A nanobody against an antibiotic biosynthesis monooxygenase

An arginine stood on a strand near the C terminus of the target, an antibiotic biosynthesis monooxygenase from Pseudoroseomonas. Beside it lay a proline-bearing loop and helices that mixed aspartates with hydrophobic side chains.

Target sequence: MLHVIAEFTARPGQEEALRQALEEVLAPTRAEDGCHEYTLLGDAARPGHLILRETWRDDAALDAHFGQPHMKRLIARFDALLAAPPAIHRLRELG

Starting nanobody: EVQLVESGGGVVQPGGSLRLSCVASRIRSKLKYMAWYRQTPGNQRDWLATINLESSTNYADSVKGRFTVSRDNAKNTVYLQMNSLRPEDTALYYCRDLLRGYWGQGTLVTVSS

Modelled complex:
């Protein structure tokens, strides 16, 4: 199992647009082969700081995910929506 | 295991140019959504430029107009062309695989006044 935390910081004024854009990929991503968890979380202290908590079967499943049409459309919007590049953390379970 | 390798750093006079390269050490690992960062001692890594899967680019204001990120997918390589270099561009330069979360080891650029 590959665990991923992805962090997104919206440009000022783009907080709702970012949330909506991330929400749009939840269902199609959860239907992908090898997706075990894909959960959108909001940072309670920072509006516009959004987190995806993800679990994937392996690296190949995650690579295939980035090639899906819904993800290509999302990534194309990042320049308009995000204040900085996404921060992606690859994680292993320790407990 | 994917490892990113930067190259092309060196010493250059102000106003000079350098081109940095970033490759994956494992030949089957395709570079997808990549960024360049730099770091001076005692400071966090600063984002400079991003290139996505379709070669669309974005730049930090501090380097816009002077630095250009590009890719050659046949060589699985991402480049950072740095022009009009200044002493404040002296730093360790890193590439990062934004989707997989990998960093390279860094390549040193020194701009001597």
């Amino acid at each position: 199992m590959l665990h991923v935390i992805a962090e997104f910081t919206a440009r000022p004024g783009q907080e709702e647009a970012l949330r909506q854009a991330l929400e749009e990929v939840l269902a199609p991503t959860r239907a992908e082969d090898g997706c075990h968890e894909y959960t959108l979380l909001g940072d309670a202290a920072r509006p516009g700081h959004l987190i995806l908590r993800e679990t994937w079967r392996d690296d190949a499943a995650l690579d295939a995910h980035f090639g899906q049409p819904h993800m290509k459309r999302l990534i194309a919007r990042f320049d308009a929506l995000l204040a900085a590049p996404p921060a992606i953390h690859r994680l292993r379970e320790l407990g | 295991e994917v490892q990113l390798v930067e190259s092309g750093g060196g010493v250059v006079q102000p106003g000079g140019s350098l081109r940095l390269s970033c490759v994956a050490s494992r030949i089957r690992s395709k570079l997808k959504y990549m960024a360049w960062y730099r770091q001076t001692p005692g400071n966090q890594r600063d984002w400079l430029a991003t290139i996505n899967l379709e070669s669309s680019t974005n730049y930090a204001d501090s380097v816009k107009g002077r630095f250009t990120v590009s890719r050659d997918n046949a060589k699985n390589t991402v480049y950072l062309q740095m022009n009009s270099l200044r002493p404040e561009d002296t730093a360790l330069y890193y590439c990062r695989d934004l989707l997989r979360g990998y960093w390279g080891q860094g390549t040193l650029v020194t701009v001597s006044s």

Numbering runs sequentially along each chain, not by an antibody scheme. All structures and effects of substitutions were computed, not measured.

The starting design, the first baseline, reached that arginine, target R90, through R100 and Y102 of CDR3. Below, substitutions are always the nanobody's, and the residues they touch are the target's.

The first candidate was L53Y+R96W. In CDR2, L53 had no stable contact, while R96 in CDR3 hydrogen-bonded to the I88 backbone. The pair was expected to reduce affinity. No reliable pose emerged, perhaps because a bulky indole could not replace the arginine's reach.

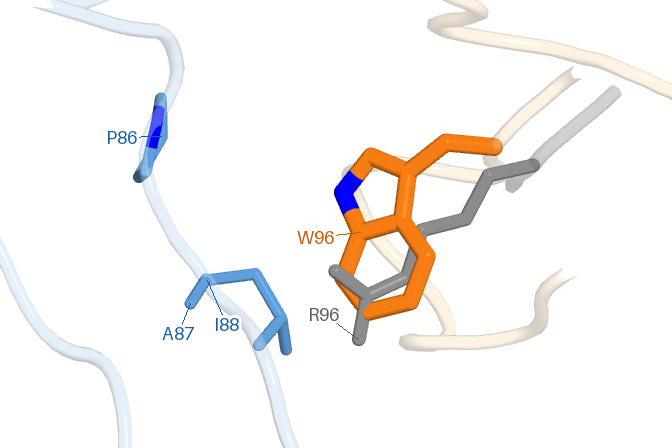
R96W near target P86, A87 and I88, with the old side chain gray, the new one orange and target residues blue. Throughout, dashed lines are the polar contacts of just the one model drawn; the text goes by what most predictions agree on, which may be fewer bonds.

L98K+R100K+G101L+Y102Q rewrote CDR3, where L98 lay against P85, R100 formed a salt bridge with D63 and a backbone hydrogen bond to R90, G101 grazed I88 and R90, and Y102 packed and hydrogen-bonded with R90. A weaker binder was expected. Its placement was uncertain, and keeping a positive charge at 100 was apparently not enough.

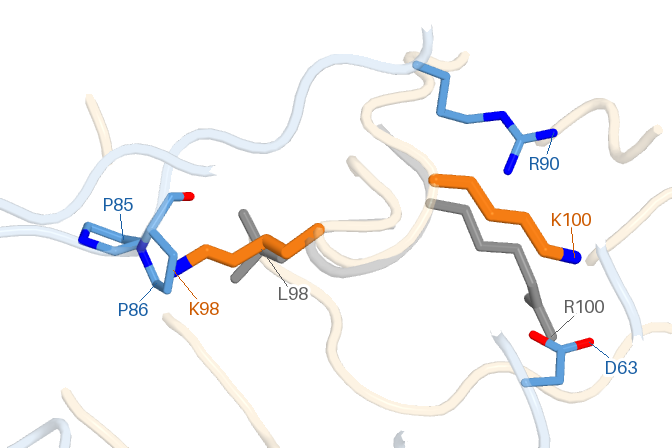
L98K+R100K laid onto the baseline pose, near target D63, P85, P86 and R90.

L53E+L99V+R100L+G101S changed the free L53, the R100 and G101 just described, and L99, which rested on F66. Affinity was expected to fall. The model found no convincing pose; a shorter side chain at 99 and the missing salt bridge were both possible causes.

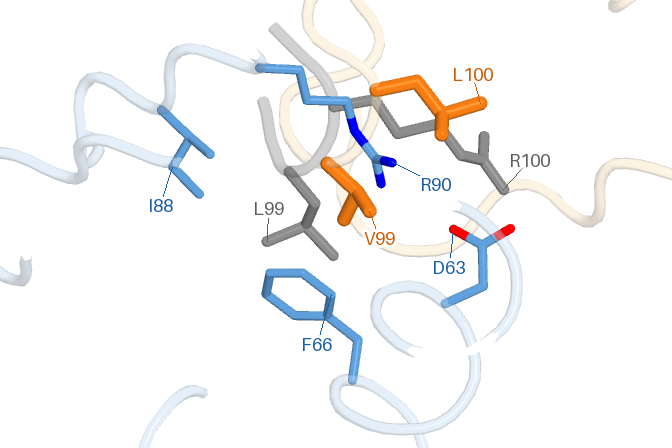
L99V+R100L near target D63, F66, I88 and R90.

Y33R replaced a CDR1 ring that packed against F78 and P86. This was expected to reduce affinity. The complex became uncertain, plausibly because a charged, flexible chain suited that nonpolar surface poorly.

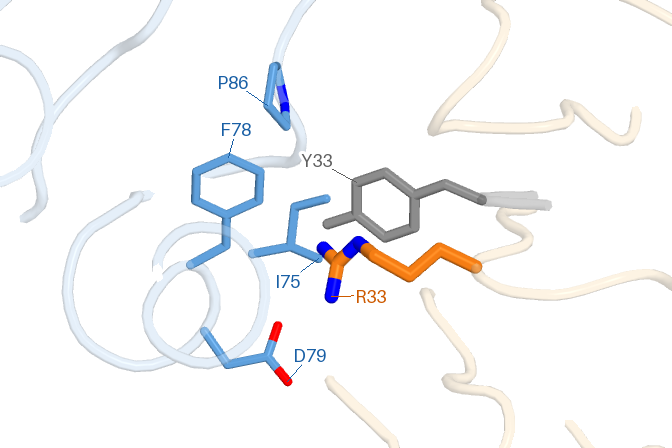
Y33R near target I75, F78, D79 and P86.

N52S shortened a CDR2 residue with no consistent contact. Expected affinity was essentially unchanged, and the baseline stayed. Serine made no steady contact either, and the R96 hydrogen bond and Y102 packing disappeared at no apparent cost.

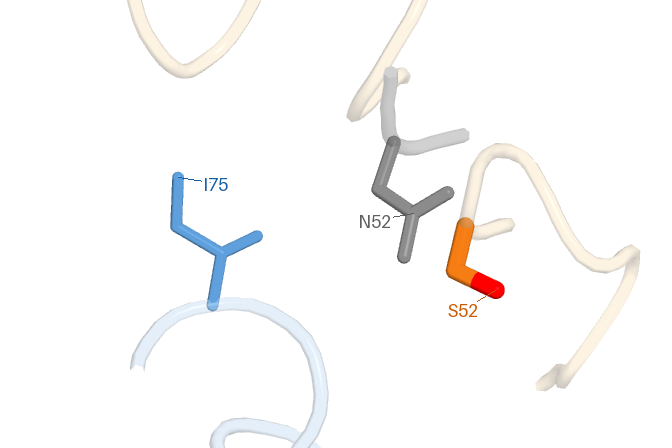
N52S near target I75.

N58M altered a CDR2 asparagine lying against D79. It was expected to enhance affinity and became the baseline. Methionine reached L82 and A84 as well as D79, so its longer, nonpolar chain probably filled a hydrophobic patch. The same R96 and Y102 contacts dropped away.

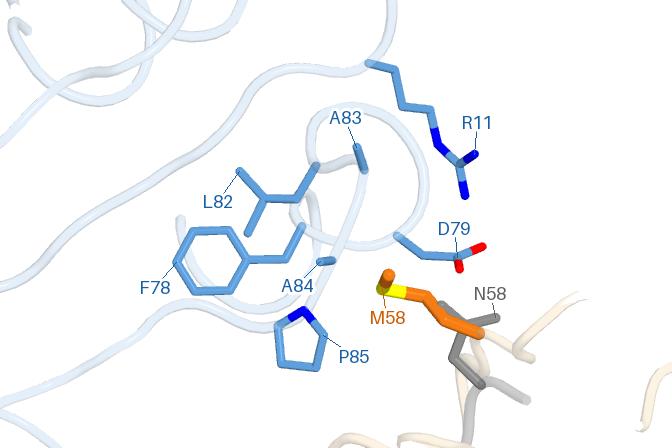
N58M near target R11, F78, D79, L82, A83, A84 and P85.

In S56D+R100F, the CDR2 serine had only brushed D79, while the arginine held the D63 salt bridge. This candidate was expected to be a stronger binder, and both substitutions were kept. D56 packed on A76, and F100 on D59 and R90. Nanobody K32 now engaged D63, possibly compensating for the arginine, and nanobody E54 met K72. Neither substitution could be credited alone.

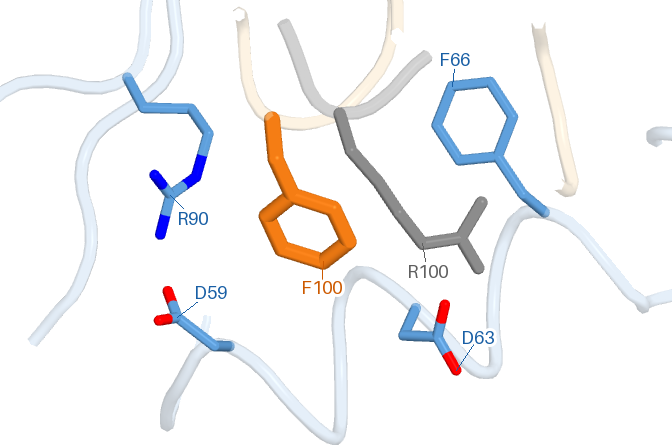
R100F near target D59, D63, F66 and R90.

M58E put an acid where methionine now touched F78, D79, L82, A84 and P85. Expected affinity fell sharply. No dependable pose remained, as might follow from burying a carboxylate among nonpolar residues and beside an aspartate.

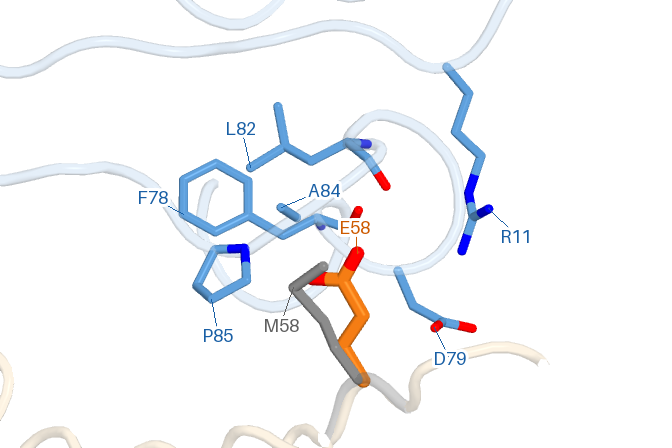
M58E laid onto the baseline pose, near target R11, F78, D79, L82, A84 and P85.

T57G+L99F changed a CDR2 threonine that skimmed D79 and the leucine lodged against L62 and F66. A much weaker binder was expected. The pose was unresolved; glycine may have loosened CDR2, or phenylalanine may have fitted the leucine's space badly.

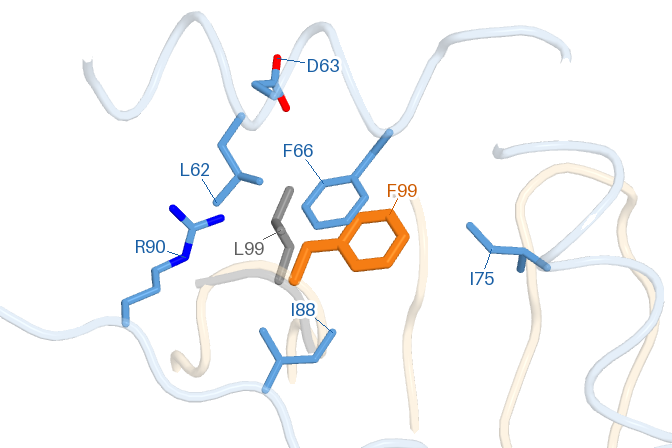
L99F near target L62, D63, F66, I75, I88 and R90.

Y33F+E54Y+L99E+F100D involved Y33 on F66, I75, F78 and P86, E54 salt-bridged to K72, L99 on L62 and F66, and F100 on D59 and R90. It was expected to reduce affinity greatly. The model could not place it confidently. Losing an ion pair and bringing acids toward F66 and the target's aspartates could each have contributed.

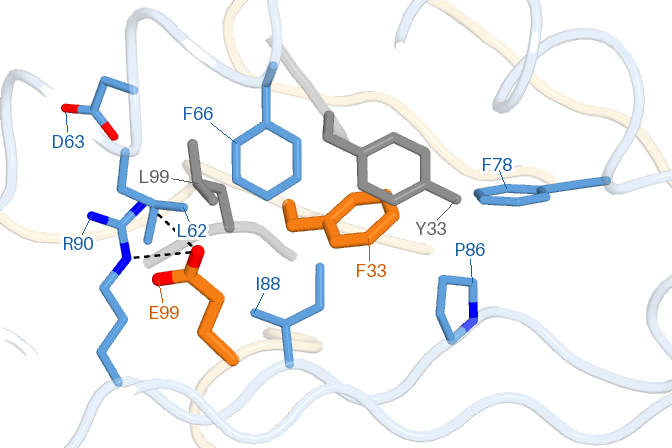
Y33F+L99E near target L62, D63, F66, F78, P86, I88 and R90.

N52S came up again, with the asparagine now packed against I75. Here it was expected to enhance affinity, and it was carried forward. Serine touched I75 only lightly. Perhaps a smaller residue eased crowding that the starting design had lacked, though the contacts did not establish this.

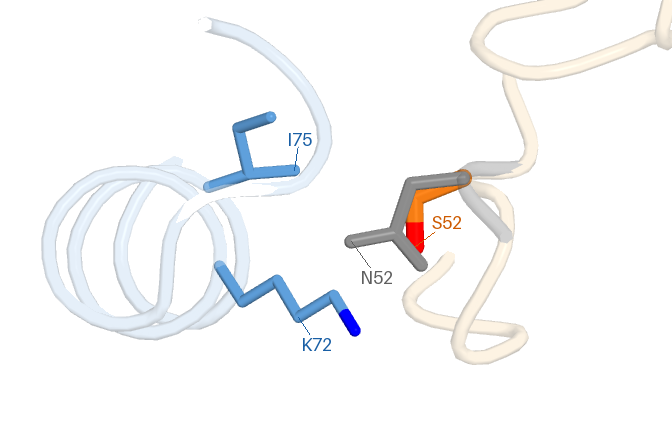
N52S near target K72 and I75.

K32Q+M58N exchanged the CDR1 lysine, salt-bridged and hydrogen-bonded to D63, and the methionine in its patch around L82. The result was expected to be a far weaker binder. No trustworthy pose was found, consistent with the earlier preference for methionine, although the lost charge may also have mattered.

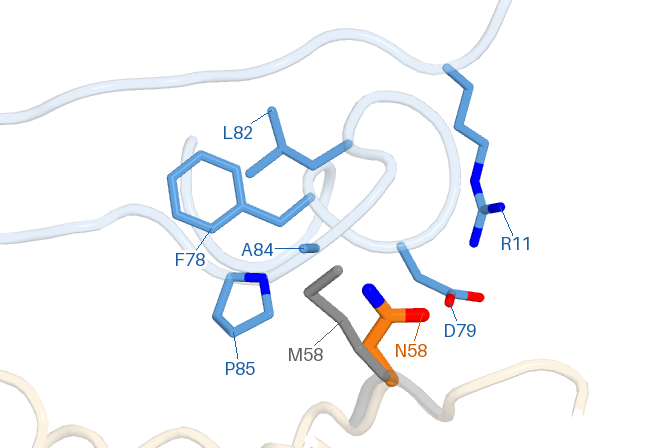
M58N laid onto the baseline pose, near target R11, F78, D79, L82, A84 and P85.

T50Y+T57S+L99F+F100L combined two CDR2 threonines, which grazed P85 and D79 respectively, with L99 on L62 and F66 and F100 on R90. A large reduction in affinity was expected. Y50 packed on F78 and P85, S57 still skimmed D79, F99 met F66 and I88, and L100 scarcely reached R90. Nanobody Y33 left F78 for I75 and the F66 backbone, and K32 lost contacts with D63. The added rings may have displaced a better arrangement.

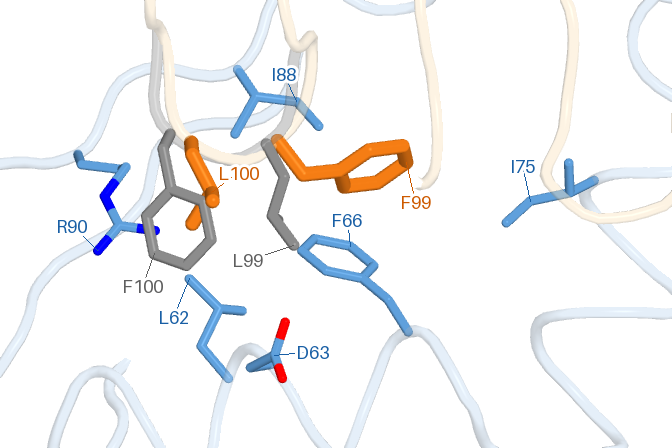
L99F+F100L near target L62, D63, F66, I75, I88 and R90.

In S29Y+K30R+Y59H+F100R, CDR1's S29 had been free and K30 had brushed D63, CDR2's Y59 had brushed D79, and F100 had lain on R90. The set was expected to enhance affinity and became the baseline. Y29 and R30 made no lasting contact, and H59 remained marginal. R100 took the D63 salt bridge over from K32 and packed on R90 despite their like charges, while the L99 backbone hydrogen-bonded to R90. The arginine was the likeliest contributor, but was not tested alone.

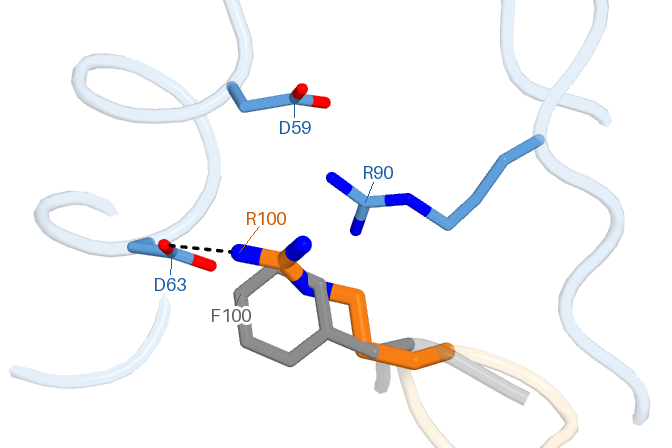
F100R near target D59, D63 and R90.

Y29S+K32Q+S55G+D56S changed the uninvolved Y29 and S55, a K32 now hardly touching D63, and D56 on A76. It was expected to be a weaker binder. Positions 29, 32 and 55 stayed as peripheral as before, S56 only grazed A76, and nanobody Y33 gained I75. Looser packing at 56 or a floppier CDR2 might explain the decline.

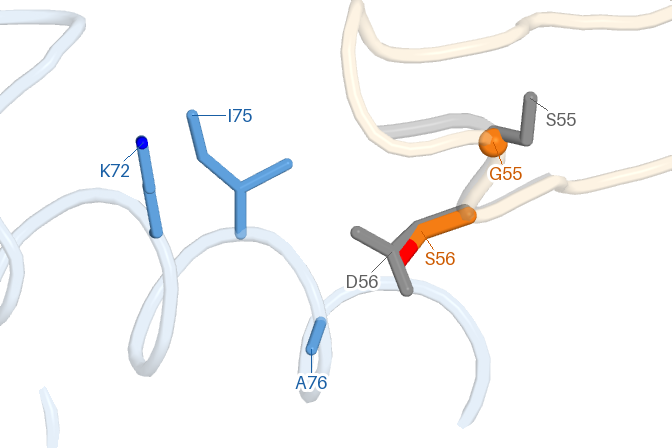
S55G+D56S near target K72, I75 and A76.

E54D+L98K+L99N+R100L altered the salt bridges from E54 to K72 and R100 to D63, along with L98, lightly touching P85 and I88, and L99 on F66. Expected affinity dropped steeply. No credible pose survived, probably because charge pairing and hydrophobic packing were disturbed together.

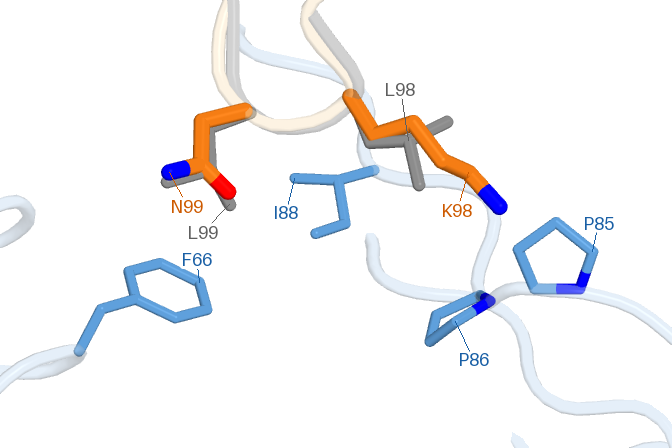
L98K+L99N laid onto the baseline pose, near target F66, P85, P86 and I88.

The best design was therefore the last baseline, carrying S29Y+K30R+N52S+S56D+N58M+Y59H, with arginine restored at 100. Its interface was confidently modelled, and it was expected to be a much stronger binder than the start.

Final nanobody: EVQLVESGGGVVQPGGSLRLSCVASRIRYRLKYMAWYRQTPGNQRDWLATISLESDTMHADSVKGRFTVSRDNAKNTVYLQMNSLRPEDTALYYCRDLLRGYWGQGTLVTVSS

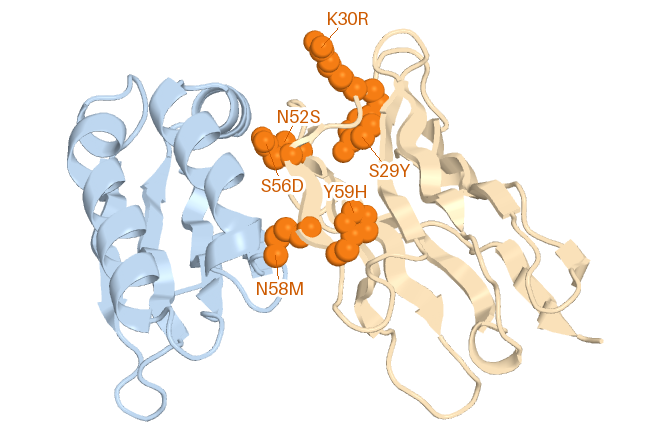
The final complex, with the target pale blue, the nanobody pale orange and side chains that differ from the start as orange spheres.

The predictions favored a hydrophobic center flanked by charge pairs. The clearest preference was for methionine at nanobody 58, against target F78, D79, L82 and A84. Nanobody Y33, W47 and T50 covered the target loop from A84 to P86, and L99 sat on F66, although that leucine was only ever replaced alongside other residues. At the edges, the favored arrangement paired nanobody E54 with K72 and R100 with D63, with D56 against A76 and a small serine at 52. Phenylalanine was also accommodated at 100, when nanobody K32 attended to D63. The predictions argued against an acid at 58 or an arginine at 33 and, less directly, against polar or aromatic replacements for L99 and against removing both salt bridges together with that leucine.